The binder covers a patch of β-strands and neighbouring loops on a bacterial glyoxalase/fosfomycin resistance/dioxygenase domain-containing protein. This surface offers an exposed strand edge, a cluster of aromatic and aliphatic side chains, and a few charges.

Target: MATKLTPMIHVPDVRAAADWYVALGFALIGYNPTCSDTEVWDWAALRLGPTGLMFNLGGQSSEAPRREVDLYIDTDALDVLWSRLRDRAEIVEPPHATEYGRREFIIRDLNRFWITFGQPVAR

Starting binder: SEKRYTLYGADSKYIVTESQMQALKDIVDDDELSDDDKSARVRAILAAANGIDASEVSDDDVEGVELFFLWAISNNLTFDQVQNLIN

Computed backbone of the complex, before any changes:
Amino acid sequence: MATKLTPMIHVPDVRAAADWYVALGFALIGYNPTCSDTEVWDWAALRLGPTGLMFNLGGQSSEAPRREVDLYIDTDALDVLWSRLRDRAEIVEPPHATEYGRREFIIRDLNRFWITFGQPVAR
Amino acid sequence: SEKRYTLYGADSKYIVTESQMQALKDIVDDDELSDDDKSARVRAILAAANGIDASEVSDDDVEGVELFFLWAISNNLTFDQVQNLIN
């Protein structure tokens, strides 16, 4: 029986991605520097509450406006996150109410992956 | 003289012997062990490696090391391949 999913995203610079997501609010829980240069990492693991993600070296740079994977992150403090993040990330969509009962905003990470933050619309 | 490896956790680094590396890999790879049993055994090895009490090994360090071995196993990495990726 499966108990948890942890995505591993291939990126061109693992340390840069890890640092970016730490600044976003993730906790770094492990990493692996390359043998010749401790500034270069080939793997990292990060935690966000009970969930997390990993980065692996080998991903390619892309100028595409969107990558093949989006992240959806639930929050109970959407406006607080927005006020913190609005000036530090590229904005795809500012906060708005959706037709499916959620308020959301969308940013683009350093590698152009879309990240949607959302919470239920207050009743 | 025994070959040693460095594992990088959230809060600490752990210098482990080759025997400890093999034990960690075997624990993480053991489908017969519960998650709690794996974590307890991993914690004990990390504590021994740093000469500290098991209570001083953070939960994040245990999880980080477990994920590291899952990553290494999934990619069929040998200890020498990992060593060449870290110093």

Every binding verdict comes from a predicted interface, so structures and outcomes alike are computed, not measured.

The binder's first strand and the loop after it form backbone hydrogen bonds with target I29 and Y31, while its third helix lies across target W43 and nearby residues. Each design mutates the parent sequence, the best so far, and is compared with it. Mutated residues always belong to the binder, and their contact partners to the target.

Design 1 makes Y8->F, L85->R and I86->P. Y8 shares a backbone hydrogen bond with Y31 and rests against Y31 and P33, while L85 and I86 graze C35. Looking at these mutations, the predicted binding verdict is neutral, and the parent stays. F8 keeps the tyrosine's contacts, suggesting that the hydroxyl is dispensable. R85 forms a salt bridge with D42 and P86 has no steady partner, for no net gain.

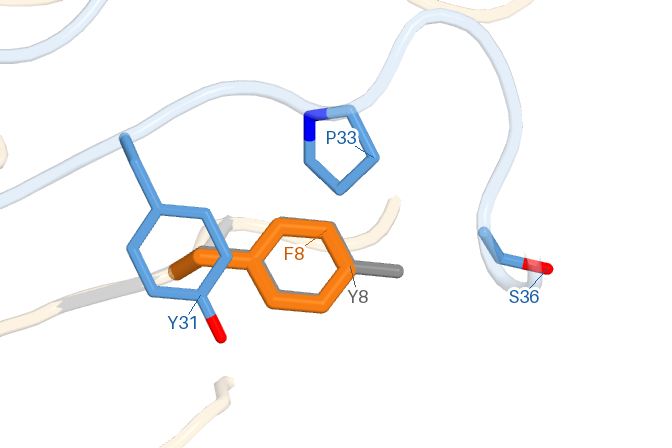
Y8->F near target Y31 and P33, with the old side chain gray, the new one orange and target residues blue. Only one of the repeated predictions is pictured each time, with dashes for its possible hydrogen bonds; the text follows the consensus of the predictions, so the two can differ.

Design 2 makes K13->A, D60->E and I86->F. D60 leans on I29 and forms a salt bridge with R47, K13 has no steady partner, and I86 grazes C35. With these introduced, predicted affinity falls sharply, and no reliable complex emerges. Glutamate keeps the charge, but its extra length may spoil the fit, and the other mutations could also contribute.

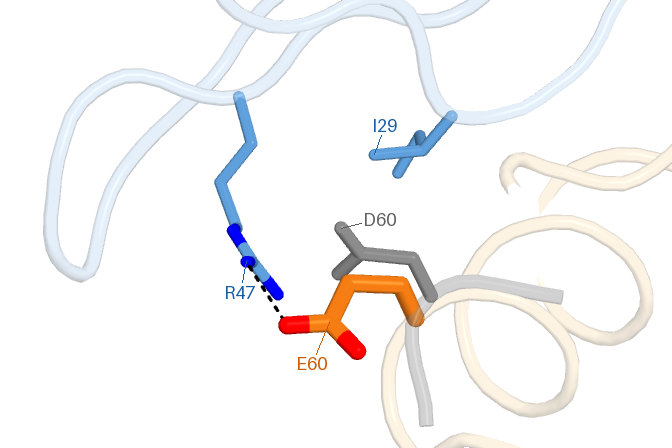
D60->E near target I29 and R47.

Design 3 makes A10->L, E63->R and N87->Q. A10 hydrogen-bonds to I29 through the backbone, E63 touches I29 and pairs with K4, and N87 has no steady contact. Predicted binding for this variant shows a large loss relative to the parent, with its placement uncertain. Arginine would put a positive charge beside K4, and leucine may crowd the strand edge.

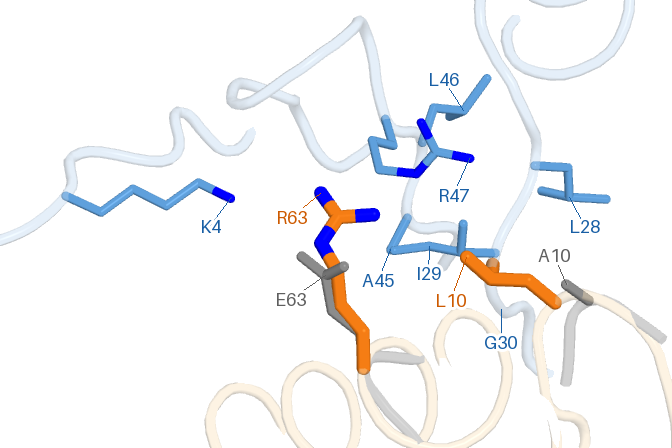
A10->L and E63->R overlaid on the parent's pose, near target K4, I29 and R47.

Design 4 makes Y8->F, L67->W and N87->F. Y8 lies along Y31 and P33, L67 sits against W43 and A45, and N87 is free. The predicted verdict is strongly unfavorable, and the binder finds no clear position. Since F8 was tolerated earlier, the likeliest cause is a tryptophan too bulky for the leucine's space.

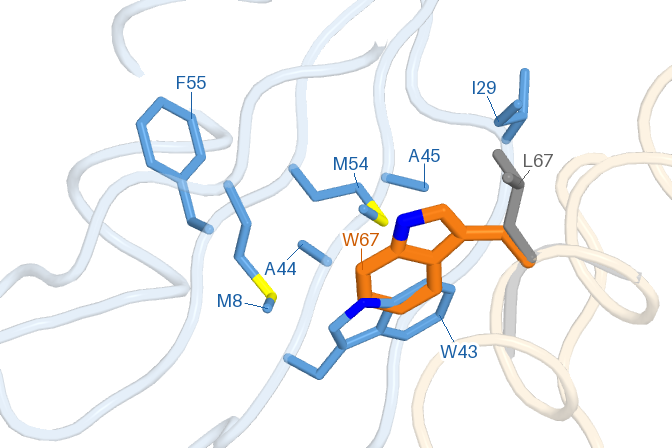
L67->W overlaid on the parent's pose, near target W43, A45 and M54.

Design 5 makes G9->A, N84->S and I86->N. G9 brushes I29, G30 and Y31, and the other two graze C35. With these in place, predicted affinity rises, and all three mutations enter the parent sequence. A9 and S84 keep the same light contacts and N86 has no steady one, so these contacts do not explain the gain. Alanine might stiffen the loop, but its effect is not isolated. In this parent, L67 also reaches M54.

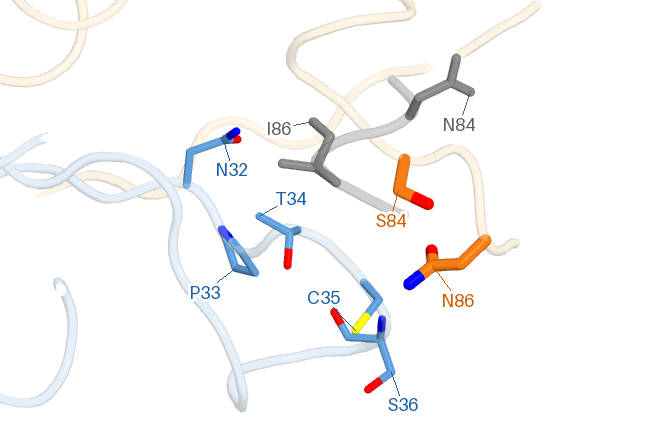
N84->S and I86->N near target N32, P33 and C35.

Design 6 makes A9->L, V82->T and Q83->P. A9 brushes I29 through Y31, while V82 and Q83 lightly touch N32. The predicted result is a loss relative to the parent. L9 still only brushes the strand, T82 grazes N32 and C35, and P83 settles against P33. Elsewhere, binder L67 gains I29, W71 gains N32 and N75 hydrogen-bonds to N56, while F68 loses N32. The helix may have shifted, but the added contacts bring no benefit.

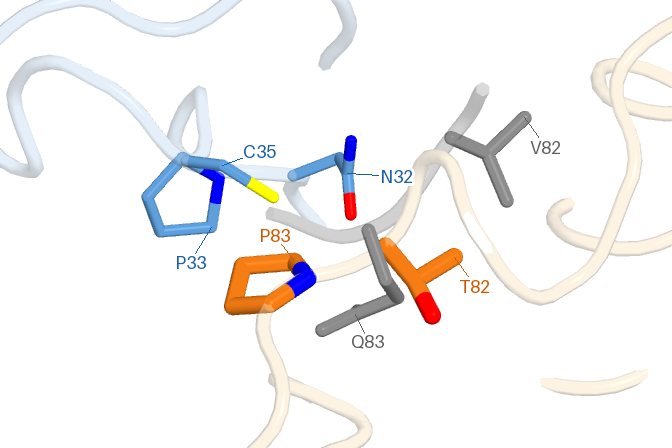
Q83->P and V82->T near target N32, P33 and C35.

Design 7 makes A10->M, G64->L and L67->Y. A10 adjoins I29, G64 skims I29 and W43, and L67 meets W43, A45 and M54. Looking at this set, the predicted verdict is strongly unfavorable, with no dependable binding geometry. All three side chains grow, which could hold the binder off the sheet.

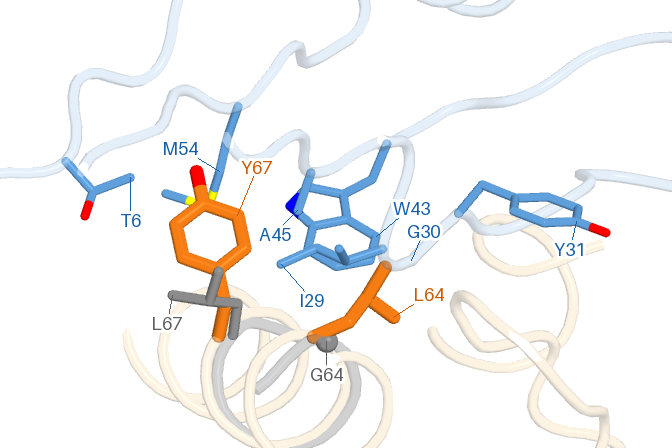
L67->Y and G64->L overlaid on the parent's pose, near target I29, W43 and M54.

Design 8 makes L67->M, F68->R and S84->A. L67 covers W43, A45 and M54, F68 rests on N32 and W43, and S84 grazes C35. With these introduced, predicted affinity drops steeply, and the pose is unresolved. Replacing an aromatic ring with a charge beside W43 is a plausible cause, though any of the three could contribute.

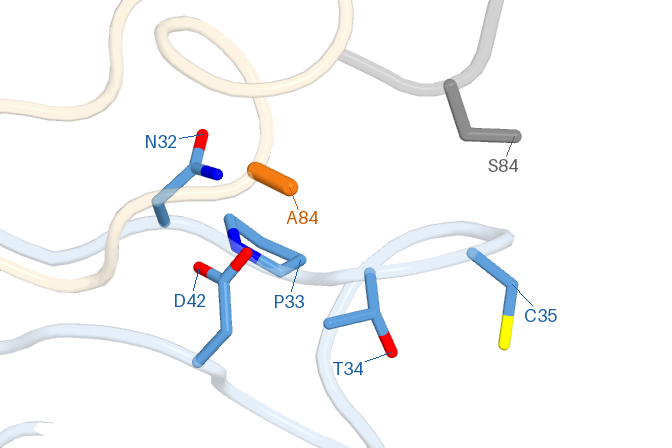
S84->A overlaid on the parent's pose, near target P33 and C35.

Design 9 makes L67->M, V82->S and Q83->N. L67 again starts against W43, A45 and M54, with V82 and Q83 brushing N32. Predicted binding is at parity with the parent, which is retained. M67 keeps the leucine's partners, S82 lies against C35, and N83 grazes N32 and P33. Flexible, similarly sized methionine appears to fit, which points further toward F68->R in design 8.

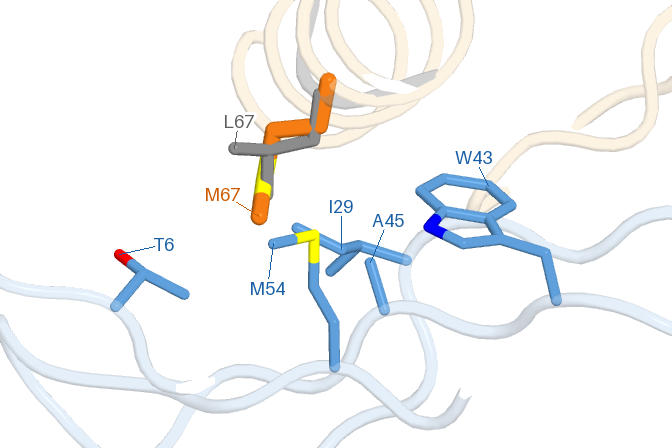
L67->M near target W43, A45 and M54.

Design 10 makes A10->F, W71->N and N86->M. A10 adjoins I29 and N86 has no steady partner. W71 spans target M8, D42, W43 and N56, hydrogen-bonding to the last. The predicted verdict is strongly unfavorable, and no trustworthy complex forms. Asparagine cannot cover the indole's broad footprint, and phenylalanine may obstruct the backbone pairing.

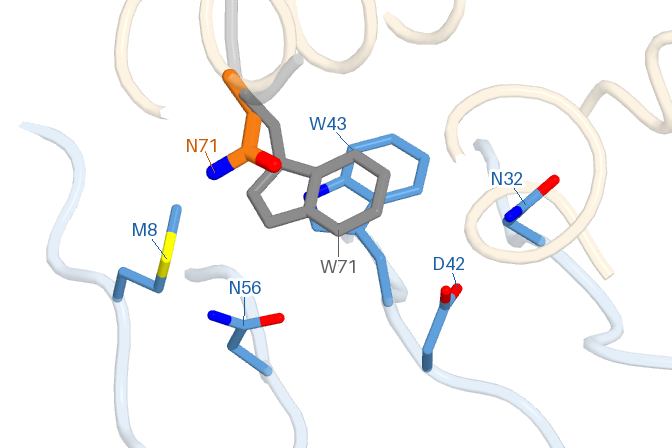
W71->N overlaid on the parent's pose, near target M8, W43 and N56.

Design 11 makes Y8->V, D60->Q and W71->I. Y8 contacts Y31 and P33, D60 pairs with R47, and W71 lies between target M8, W43 and N56. With these changes, predicted affinity falls far, leaving the docking uncertain. Two rings and a negative charge disappear together, so lost packing and a lost salt bridge may share responsibility.

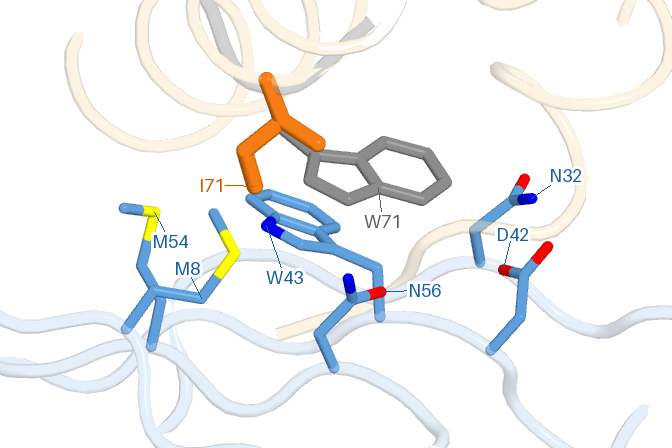
W71->I overlaid on the parent's pose, near target M8, W43 and N56.

Design 12 makes Y8->K, D35->Y and V82->Y. Y8 rests on Y31 and P33, binder D35 grazes T3, and V82 grazes N32. The predicted result is a large loss against the parent, without a settled pose. Lysine lacks a flat face to lay against Y31 and P33, although the new tyrosines might also interfere.

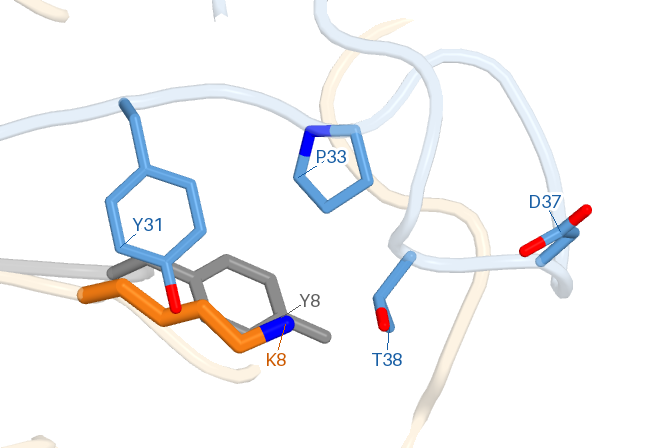
Y8->K near target Y31 and P33.

Design 13 makes E63->L, L67->D and F68->D. E63 pairs with K4, while L67 and F68 both contact W43. Looking at these mutations, the predicted verdict is strongly unfavorable, and the binder cannot be placed reliably. The salt bridge becomes impossible, and burying carboxylates against a hydrophobic patch probably costs too much hydration.

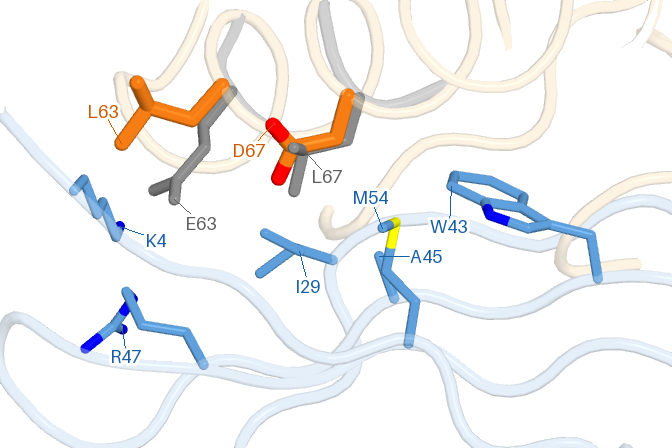
L67->D and E63->L overlaid on the parent's pose, near target K4, W43 and M54.

Design 14 makes A9->F, L67->A and W71->I. A9 brushes the strand edge, and L67 and W71 share W43. With these introduced, predicted affinity plunges, and no clear interface remains. Shrinking both helix residues probably leaves gaps over the sheet, while F9 adds bulk beside the paired backbone.

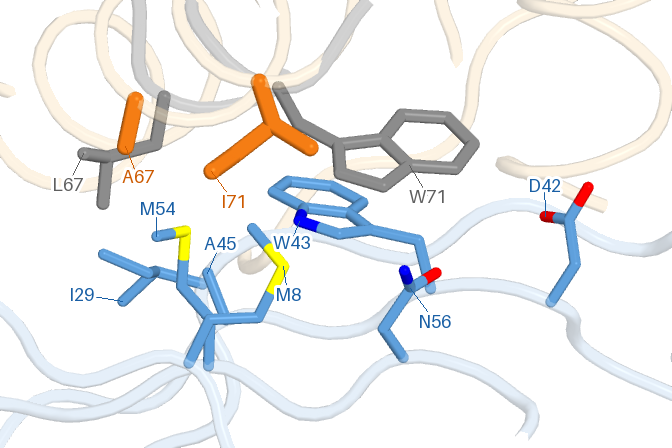
W71->I and L67->A overlaid on the parent's pose, near target M8, W43 and M54.

Design 15 makes Y8->F, A10->I and E63->D. Y8 and A10 pair with Y31 and I29, and E63 reaches K4. Predicted binding shows a heavy loss relative to the parent, with the arrangement in doubt. Branched isoleucine may not fit beside I29, and the shorter aspartate may fall short of K4.

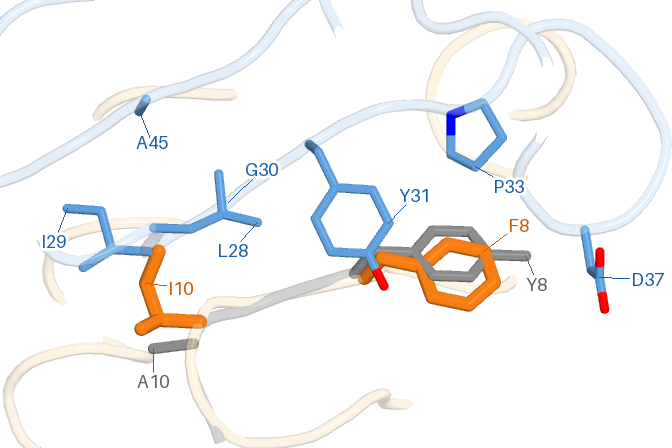
Y8->F and A10->I overlaid on the parent's pose, near target I29, Y31 and P33.

Design 16 makes Y8->F, L67->P and F68->Y. Y8 lies on Y31 and P33, and L67 and F68 sit against W43. The predicted verdict is strongly unfavorable, with no credible pose. Proline lacks the amide hydrogen a helix needs and probably distorts this one, so little can be inferred about Y68.

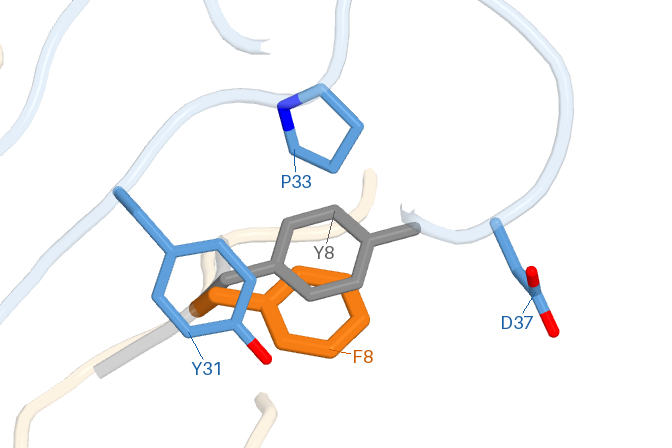
Y8->F overlaid on the parent's pose, near target Y31 and P33.

Design 17 makes Y8->F, A9->K and A10->E. The original residues run along I29, G30 and Y31. With these in place, predicted affinity falls sharply, and the binder's position is undetermined. Since F8 can be tolerated, the long, charged side chains at 9 and 10 probably disturb the close approach of the backbones.

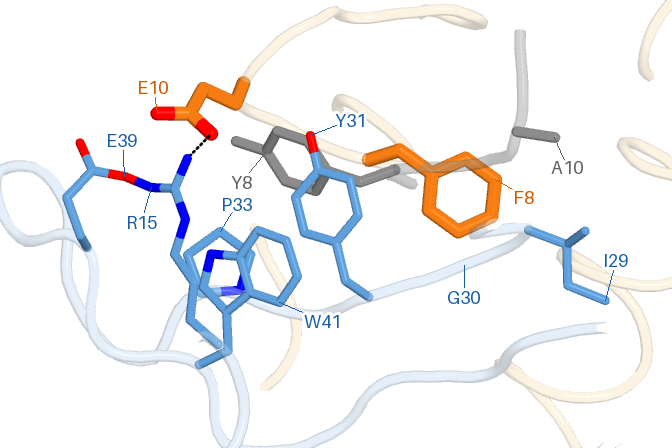
Y8->F and A10->E near target I29, G30 and Y31.

Design 18 makes S12->G, A72->I and Q83->D. S12 and A72 have no steady target contact, and Q83 brushes N32. The predicted result is a gain over the parent, and all three mutations are kept. G12 and I72 still lack steady partners, D83 grazes C35, and binder S84 now rests against P33. The benefit may come indirectly from a reshaped loop or altered internal packing, but no single mutation can be credited.

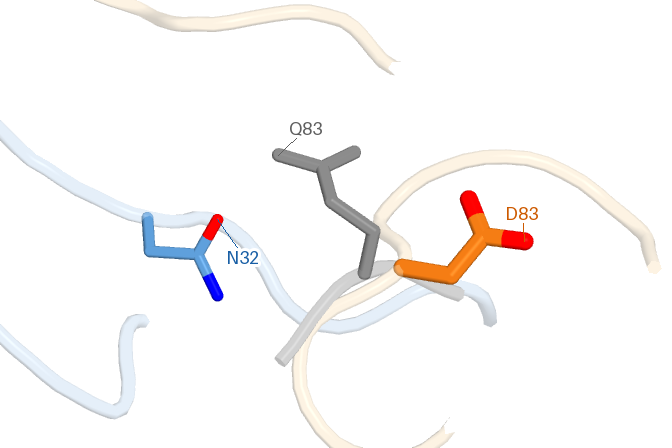
Q83->D near target N32.

Design 18 is the best overall, with far better predicted binding than the start and a confidently modelled interface. It carries G9->A, S12->G, A72->I, Q83->D, N84->S and I86->N. Binder V82 now makes a backbone hydrogen bond to target N32, while W71 keeps its packing without the hydrogen bond to N56.

Final binder: SEKRYTLYAADGKYIVTESQMQALKDIVDDDELSDDDKSARVRAILAAANGIDASEVSDDDVEGVELFFLWIISNNLTFDQVDSLNN

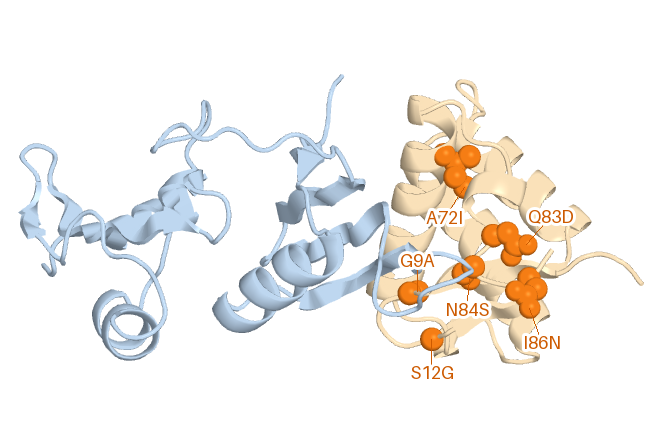
The final complex, with the target pale blue, the binder pale orange and side chains that differ from the start as orange spheres.

For this target, the predictions favor backbone pairing with I29 and Y31, using tyrosine or phenylalanine at binder position 8 and small residues at 9 and 10. On the helix, they favor leucine or methionine at 67, phenylalanine at 68 and tryptophan at 71 to cover the patch around target W43. Binder D60 and E63 supply negative charges for target R47 and K4, and their lengths may matter too. Both predicted gains leave these helix residues intact and alter lightly contacting or noncontacting positions, including the tail near target N32, P33 and C35.

Because mutations always came in groups, the cautions are inferences. The predictions argue against enlarging position 10, placing charge, proline or a large ring at 67, putting charge at 68, removing the rings at 8 or 71, and giving up either salt bridge.